# Shaping an antibody against HmoB

The target is the ABM domain of the heme-degrading monooxygenase HmoB from Bacillus subtilis.

Target sequence: FAVLNNIAVTQEGRPLFENRFKNRAGKVENEPGFEAIRVLRPLDSDTYVILTLWETESAFQDWQQSGSYKEAHKKRDTSAGIDTTSIF

Starting heavy (HC) and light (LC) variable domains, each numbered sequentially: VH: QVQLVQSGAEVKKPGASVKVSCKGSGYTLTDQTVHWVRQAPGQRLEWIGEILPSAKVARYNQKFKGRVTLTVDISASTAYMELSSLRSEDTAVYYCARPEEGRVDLSIWGQGTLVTVSS VL: DVVMTQSPLSLPVTPGEPASISCRSSQSLLGNFGMPYFNWYLQKPGQSPQLLIYGISDRASGVPDRFSGSGSGTDFTLKISRVEAEDVGVYYCMQEQYVPFTFGQGTKVEIK

Predicted complex (target, then binder):
């Protein structure tokens, strides 16, 4: 089960964004059912994708419903996962 | 122990510039961002901007657009904040801060530098 | 800009009693990596801010376990299970997910 976070990052902001990802707390990596996290650097756009992979949709939903992450702003879903958009 | 040591207090007139230094000890100013935060008397903390020393890339709070410049001297382990066109409302304590290795939260703070802007 | 709103702004306490401070953000802080960038700071009188809690609920090094953080989305809480005299100062919440990074107004905790 895949979750996509689409993040607009200016060309000038890319080193800051990648540094922030490199130095993240890494907490999601310890969640039950978590498989992988990847940063997808855009080739021809300004949109990075943070991809998280989960064993099941339930594993993601269980983490999302933990006390530190509520889904008050879940605005869209895909058939393969959840896709969100923000600006860095 | 890791420390950030800032330059001393400054008194400036309106329209002048100030440059505050932030010297790190105990590790290299390369792979961690250095942030600048100010606090006017009786006011909340206010983020000014950040710089990544390894790439010399900075981004700023738009409130200070065009008046603030962040720089680094890696060989001296020192970050700098320069604020130009000073106004009386720029009177504040200015802090540098940075995360520990492998984190992004601001866990290491300088002692602060009082900048007073008065006629 | 993301507005961080603290309540209460002034919190007189008796030593040994619990304290609770709330912080509300004007936007959801769900985090780019599924981990919200939300922290708590204490500024003791005459000192620089010090980190208490990062990532909503994790205590920084050397922070006593009487401090705890919780929250989700837009609503966050700092609790002190038993206030001690050394806990006086101004407490700030901070978000560092959206530029500009922003702080709450501060909550002044003092012994009454």
């Amino acid at each position: 089960f895949a979750v996509l976070n689409n993040i607009a990052v200016t060309q000038e902001g890319r080193p800051l964004f990648e540094n922030r990802f490199k130095n993240r707390a890494g907490k999601v990596e310890n969640e039950p059912g978590f498989e992988a996290i990847r940063v997808l650097r855009p080739l021809d756009s300004d949109t990075y994708v943070i991809l998280t992979l989960w064993e099941t949709e339930s594993a993601f939903q269980d983490w999302q419903q933990s006390g530190s992450y509520k889904e008050a702003h879940k605005k869209r879903d895909t058939s393969a996962g959840i896709d969100t958009t923000s600006i860095f | 122990q890791v420390q950030l040591v800032q330059s001393g207090a400054e008194v400036k007139k309106p329209g002048a510039s100030v440059k505050v230094s932030c010297k790190g000890s105990g590790y290299t100013l390369t792979d961690q961002t250095v942030h600048w935060v100010r606090q006017a008397p009786g006011q909340r903390l206010e983020w000014i901007g950040e710089i990544l020393p390894s790439a010399k890339v900075a981004r700023y709070n738009q409130k200070f657009k065009g008046r603030v410049t962040l720089t680094v001297d890696i060989s001296a382990s020192t970050a700098y904040m320069e604020l130009s066109s000073l106004r009386s409302e720029d009177t504040a304590v200015y802090y540098c801060a940075r995360p520990e290795e492998g984190r992004v939260d601001l866990s290491i703070w300088g002692q602060g530098t009082l900048v007073t802007v008065s006629s | 800009d993301v507005v961080m709103t603290q309540s209460p702004l002034s919190l007189p306490v008796t030593p040994g009693e619990p304290a609770s401070i709330s912080c509300r953000s004007s936007q959801s802080l769900l985090g780019n990596f599924g981990m919200p960038y939300f922290n708590w700071y204490l500024q003791k009188p005459g000192q620089s801010p010090q980190l208490l809690i990062y990532g909503i609920s994790d205590r920084a090094s050397g922070v006593p376990d009487r401090f705890s953080g919780s929250g989700s989305g837009t609503d966050f809480t700092l609790k002190i299970s038993r206030v001690e005299a050394e806990d006086v100062g101004v407490y700030y919440c901070m978000q560092e997910q959206y530029v500009p990074f922003t702080f709450g107004q501060g909550t002044k905790v003092e012994i009454k």

Every structure and outcome here is a computed prediction, with no measurement behind it.

## The first LC loop

Problem 1. Does the LC N32I variant retain less affinity for the target than the starting sequence?

Solution. No, it is predicted to retain about the same. Isoleucine rests against target Ile7 just as asparagine does, although the pose shifts. The more hydrophobic side chain finds no additional partner, and the start remains the parent sequence.

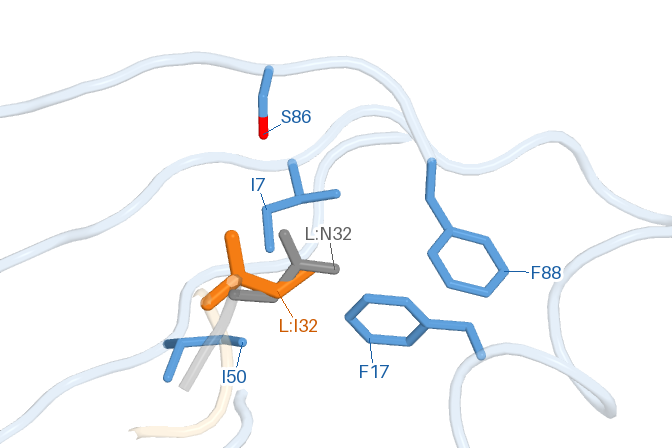
LC N32I near target Ile7 and Phe17, with the old side chain gray, the new one orange and target residues blue. Dashes in these pictures mark polar contacts in a single prediction; the text counts only contacts that most of the models share.

Problem 2. How would you characterise the impact of LC L30M on the bound state?

Solution. Its modelled stability is essentially unaltered. LC Leu30 lies against target Tyr69, whereas the more flexible methionine only grazes target Asp83 in a shifted pose. New packing by LC Asn32 and LC Phe33 may compensate. The parent sequence stands.

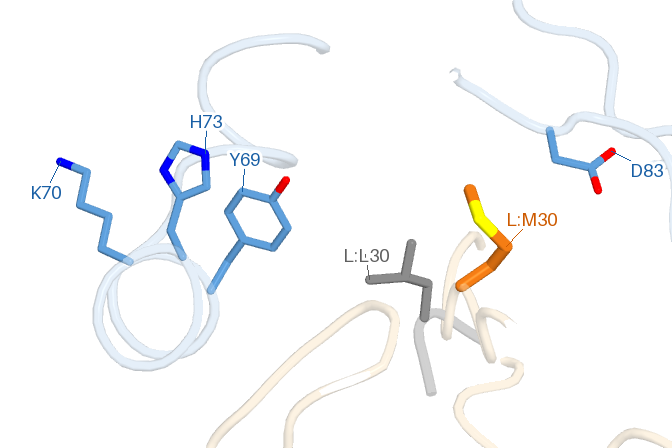
LC L30M with target Tyr69 and Asp83.

Problem 3. With LC N32F, is binding tightened or loosened?

Solution. Seemingly neither, by the prediction. The ring keeps asparagine's contact with target Ile7 and also reaches target Ile87 and Phe88. However, neighbouring LC Phe33 loses target Ile50, perhaps offsetting the added packing. The replacement is dropped.

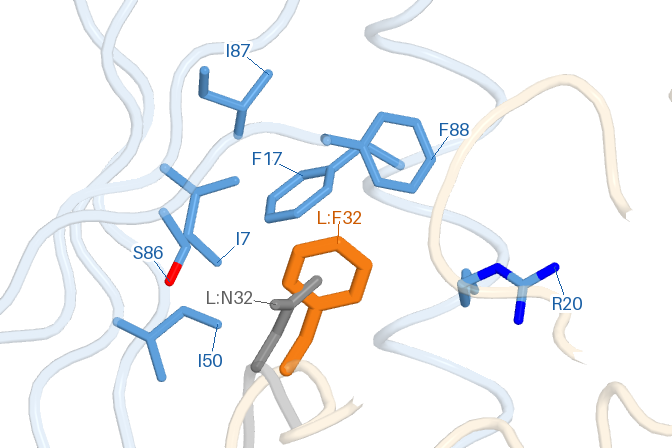
LC N32F with target Ile7, Ile87 and Phe88.

## The HC loops at target Pro15 to Asn23

Problem 4. If we introduce HC G102Q, should we expect the binder to improve?

Solution. No, expect no meaningful change. Both residues hydrogen-bond to target Asn23 through their backbone, an interaction that needs no side chain. Glutamine's amide adds no partner of its own, and glycine stays.

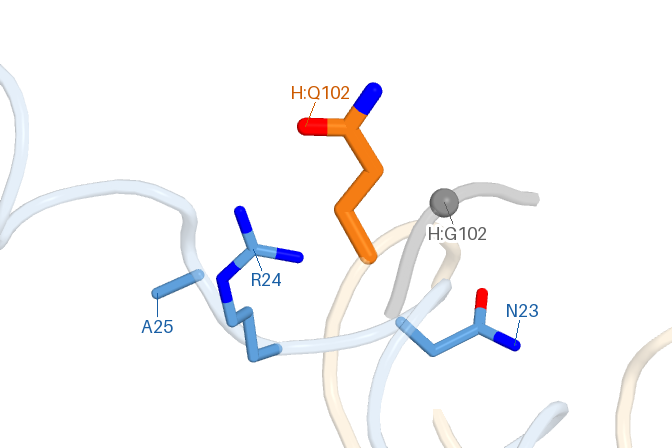
HC G102Q with target Asn23, Arg24 and Ala25.

Problem 5. Does the HC L52W variant retain less affinity than the parent sequence?

Solution. Yes, it is predicted to retain far less. HC Leu52 nestles against target Pro15 and Asn19 on a helix, but with tryptophan the antibody cannot be placed reliably. The double ring may be too bulky there, though such an uncertain structure cannot confirm it. Leucine stays.

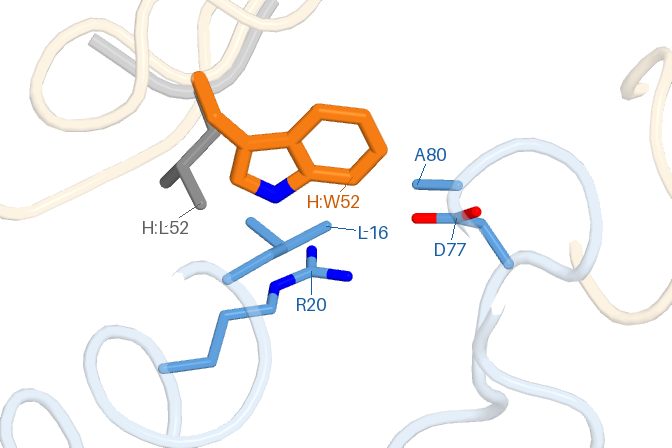
HC L52W, with the old binder laid onto the new pose, near target Leu16, Arg20, Asp77 and Ala80.

## The LC at target Phe17 to Lys27

Problem 6. What does LC F33M do to the bound state?

Solution. It leaves the computed stability about the same. Phenylalanine contacts target Phe21, Arg24 and Ile50, while methionine contacts target Phe17, Arg20 and Phe21. One hydrophobic arrangement apparently substitutes for another, and phenylalanine is retained.

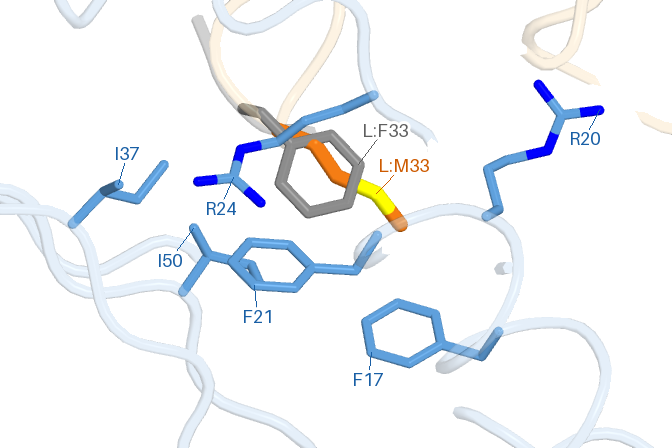
LC F33M with target Phe17, Arg20, Phe21 and Ile50.

Problem 7. With LC M35D, is binding tightened or loosened?

Solution. Tightened, by the look of the model. Methionine simply leans on target Lys27. Aspartate sits against target Ala25 and hydrogen-bonds to the backbone of target Ala25, Gly26 and Lys27. A short carboxylate suits the exposed backbone NH groups of a loop, which plausibly explains the gain. This variant becomes the parent sequence.

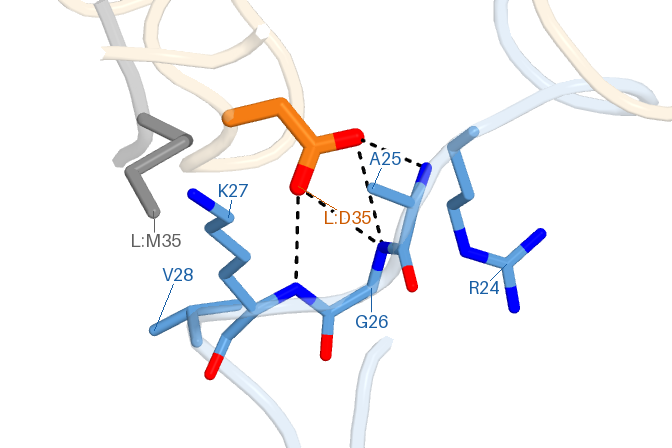
LC M35D with target Ala25, Gly26 and Lys27.

## The HC rim

Problem 8. Should we expect HC R103Q to improve the binder?

Solution. No, expect much the same result. Arginine and glutamine both only brush target Asn23, so the positive charge seems to matter little here. The parent sequence is unchanged.

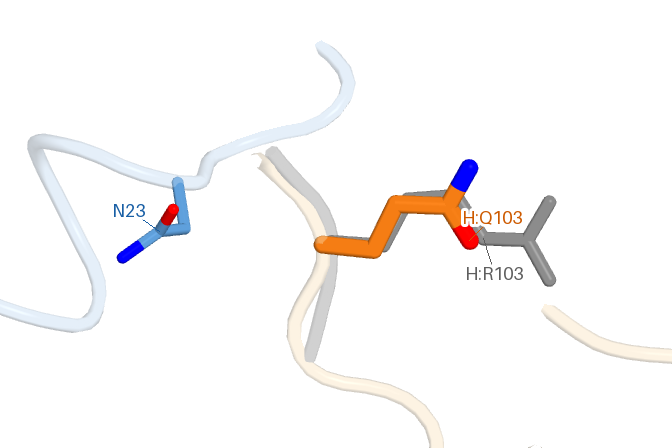
HC R103Q with target Asn23.

Problem 9. Does the HC T33N variant retain less affinity than the parent sequence?

Solution. Yes, its predicted affinity is lower. Both residues make only marginal contact with target Leu16 and Asn19, so their own contacts do not explain the decline. HC Glu50 loses its packing against target Leu16, hinting at an indirect effect. Threonine stays.

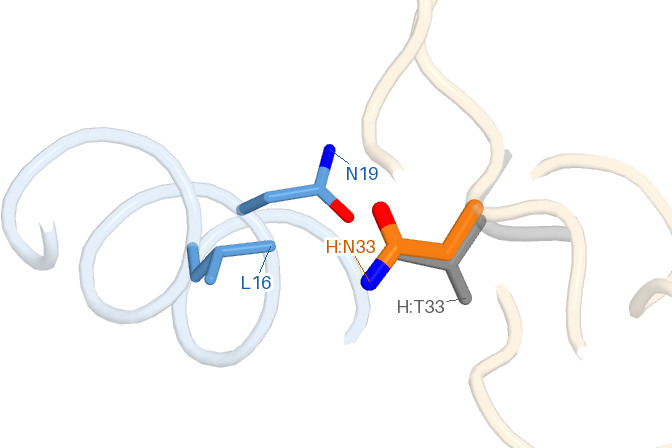
HC T33N with target Leu16 and Asn19.

## The LC loops, their HC neighbours and the target's tail

Problem 10. How would you characterise the impact of LC L30V/E96D/Q97L on the bound state?

Solution. The modelled bound state is stabilised. The pose shifts, and where LC Leu30 touches target Trp63, the shorter valine meets target Glu71 and Ala72 and bonds through its backbone to target Arg76. LC Asp96 preserves glutamate's backbone hydrogen bond to target Arg20. LC Leu97 skims target Arg76 and Ile82, where glutamine has no steady partner.

A better-seated first LC loop may be responsible, but no single replacement can take the credit. All three enter the parent sequence.

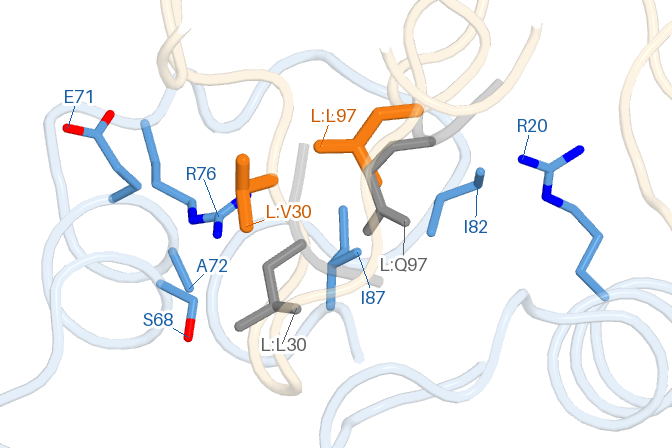
LC L30V/Q97L with target Glu71, Ala72, Arg76 and Ile82.

Problem 11. With HC V104Y and LC L97I/Y98E, is binding tightened or loosened?

Solution. Apparently neither, as computed. LC Ile97 engages more than leucine does, touching target Thr84 and Thr85 and pairing backbones with target Ser86. But LC Glu98 trades tyrosine's contacts with target Arg76 and Thr84 for target Ala80, and HC Tyr104 keeps target Arg20 while losing Asn23. Gains and losses may cancel, and none of these replacements is kept.

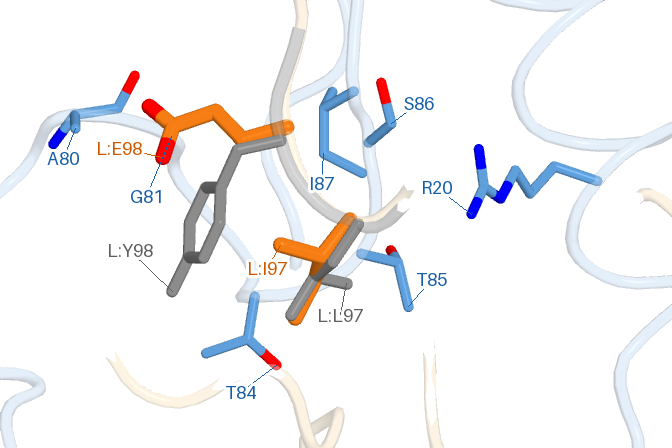
LC L97I/Y98E with target Ala80, Thr84, Thr85 and Ser86.

Problem 12. If we introduce HC V104T and LC N32R/D35Q, should the binder improve?

Solution. No, expect no real change. Unlike the loosely engaged asparagine, LC Arg32 hydrogen-bonds to target Asn5 and His73 and pairs backbones with target Ile87. LC Gln35 bonds to the backbone of target Phe88, but forfeits aspartate's bonds to target Gly26 and Lys27 and its salt bridge to target Arg24. HC Thr104 keeps target Asn23 but loses Arg20. The round looks like an even trade, and the parent sequence stands.

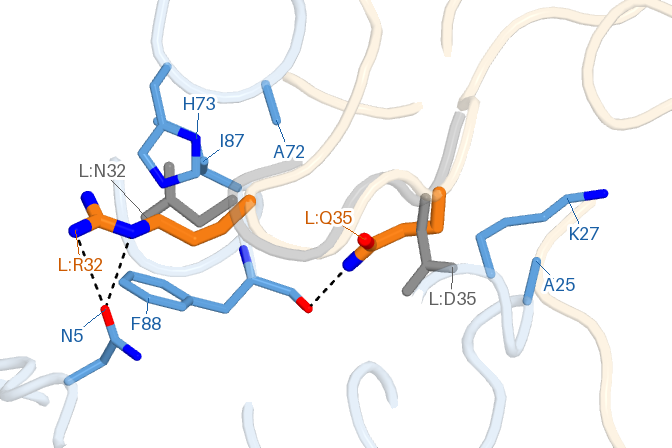
LC N32R/D35Q with target Asn5, Ala25, His73, Ile87 and Phe88.

Problem 13. Does the variant with HC D31Y/R103H and LC L97Y retain less affinity than the parent sequence?

Solution. No, its predicted affinity is similar. LC Tyr97 replaces leucine's glancing contacts with packing against target Ile87 and a backbone bond to target Phe88. Perhaps balancing this, HC Tyr31 loses aspartate's backbone bond to target Asn19. HC His103, like arginine, hardly reaches target Asn23. Nothing is carried forward.

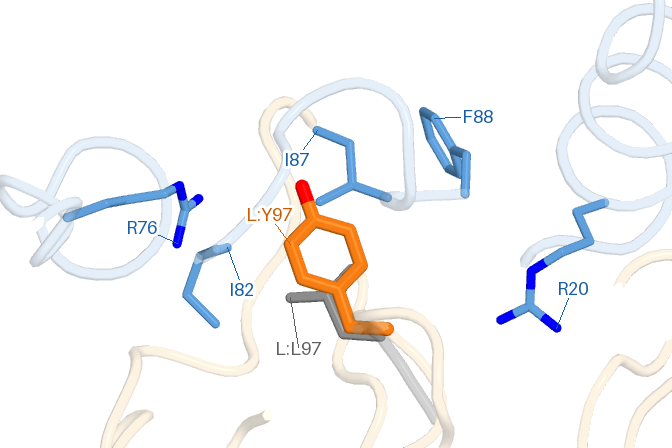
LC L97Y with target Ile87 and Phe88.

## The target's sheet and surrounding surface

Problem 14. How does LC F33W affect the bound state?

Solution. Its computed stability is about the same. Phenylalanine now packs against the target's strands at Asn5, Ile37, Ile50 and Thr52 and pairs backbones with target Val28. In a shifted pose, tryptophan loses that bond, keeps target Ile37 and Ile50, and adds target Ile7, Phe21, Ile87 and Phe88. This largely hydrophobic patch seems to accept several shapes. Phenylalanine stays.

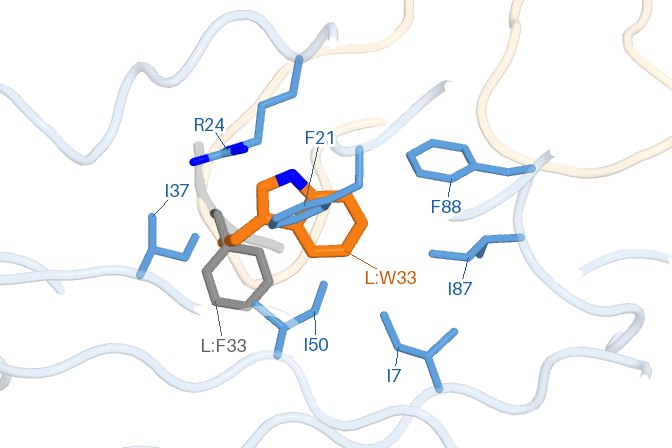
LC F33W with target Ile7, Phe21, Ile37 and Ile50.

Problem 15. With LC P36M, is binding tightened or loosened?

Solution. Seemingly neither, in the model. Proline and methionine both rest on target Lys27, so the longer, more flexible side chain reaches nothing new. Proline is retained.

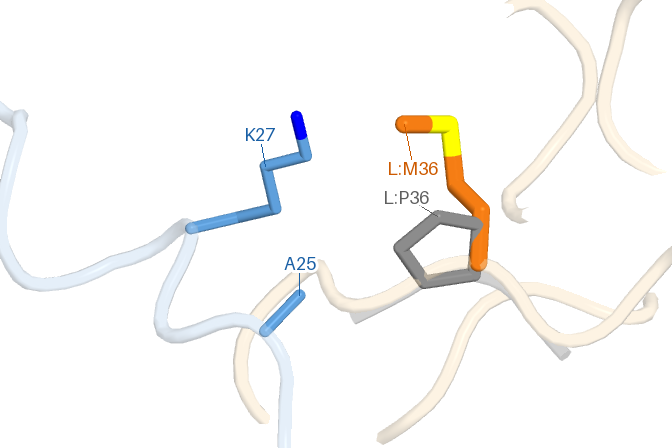
LC P36M with target Ala25 and Lys27.

Problem 16. If we introduce LC Y98H, should we expect an improvement?

Solution. No, expect little difference. Tyrosine hydrogen-bonds to target Arg76 and touches target Thr84, while the smaller histidine lies against target Thr85. New contacts from LC Ser28 to target Ala72 and Arg76 may cover the loss. Tyrosine stays.

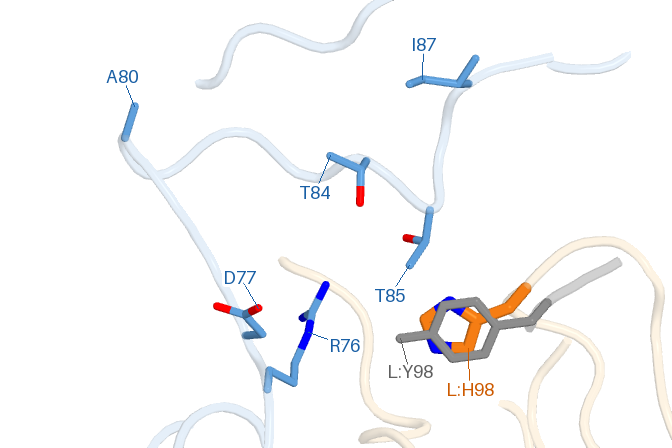
LC Y98H with target Arg76, Thr84 and Thr85.

Problem 17. Does the LC L97D variant retain less affinity than the parent sequence?

Solution. No, it is predicted to hold about as much. Leucine's faint contacts give way to a salt bridge with target Lys70. The pose shifts, however, and LC Ser28 and LC Val30 lose contacts with target Glu71, possibly cancelling the benefit. Leucine stays.

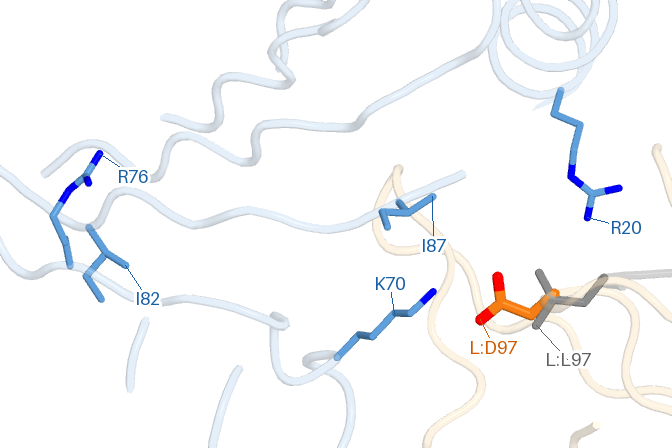
LC L97D with target Lys70, Arg76 and Ile82.

Problem 18. How would you characterise the impact of HC L52H on the bound state?

Solution. Its predicted stability is effectively unaltered. Histidine covers target Pro15 and Asn19 just as leucine does. Since a smaller, polar ring is tolerated, size is a likely source of tryptophan's trouble in round 5. The parent sequence stands.

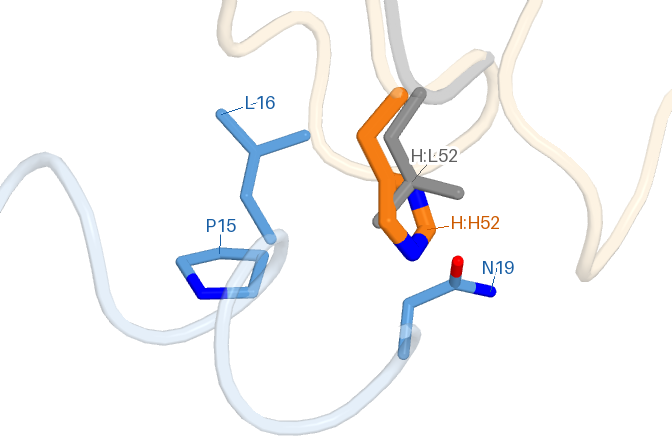
HC L52H with target Pro15, Leu16 and Asn19.

Problem 19. With LC N32V, is binding tightened or loosened?

Solution. Slightly tightened, by the look of the prediction. Asparagine only grazes target Trp63, Ala72, His73 and Arg76. Valine packs against target Ile87 and Phe88 and pairs backbones with Ile87. Its compact, branched shape may suit an extended backbone beside this hydrophobic tail.

Those contacts alone guarantee nothing, since arginine makes them too in round 12. Isoleucine and phenylalanine bring no gain on the starting sequence, so the surrounding loop may also matter. Valine is kept.

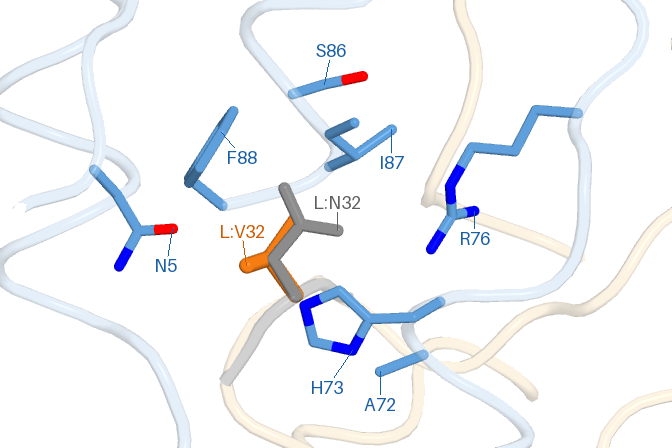
LC N32V with target Ala72, His73, Ile87 and Phe88.

## The whole interface

The best design carries LC L30V/N32V/M35D/E96D/Q97L and an unchanged HC. It is predicted to bind far better than the start, with a confidently modelled interface.

Final sequence: VH: QVQLVQSGAEVKKPGASVKVSCKGSGYTLTDQTVHWVRQAPGQRLEWIGEILPSAKVARYNQKFKGRVTLTVDISASTAYMELSSLRSEDTAVYYCARPEEGRVDLSIWGQGTLVTVSS VL: DVVMTQSPLSLPVTPGEPASISCRSSQSLVGVFGDPYFNWYLQKPGQSPQLLIYGISDRASGVPDRFSGSGSGTDFTLKISRVEAEDVGVYYCMQDLYVPFTFGQGTKVEIK

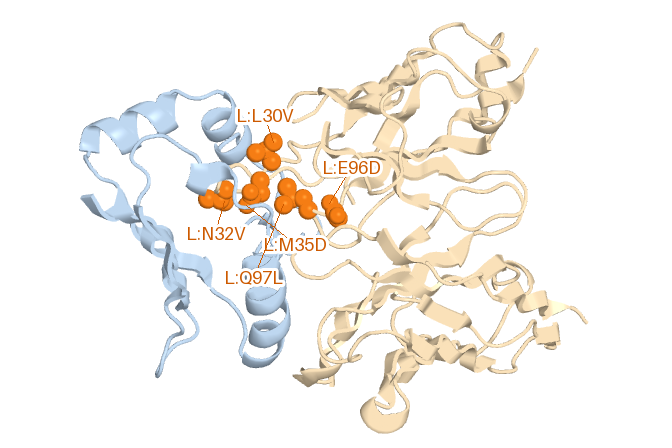
The final complex, with the target pale blue, the binder pale orange and side chains that differ from the start as orange spheres.

What does this target want? The predictions most clearly favor aspartate at LC 35, facing the backbone of the target's Arg24–Lys27 loop and the charge of Arg24. They modestly favor valine at LC 32, against target Ile87 and Phe88. At LC 33, the large hydrophobic side chains tried all fare alike. LC Val30, Asp96 and Leu97 are supported only as a set, and LC 97 appears tolerant.

On the HC, the predictions favor preserving the fit along the target's Pro15–Asn23 helix, with a medium-sized residue at HC 52 and threonine at HC 33. They argue strongly against tryptophan at HC 52, and also against asparagine at HC 33. They give little reason to chase a new salt bridge or a larger ring when existing contacts are lost in exchange.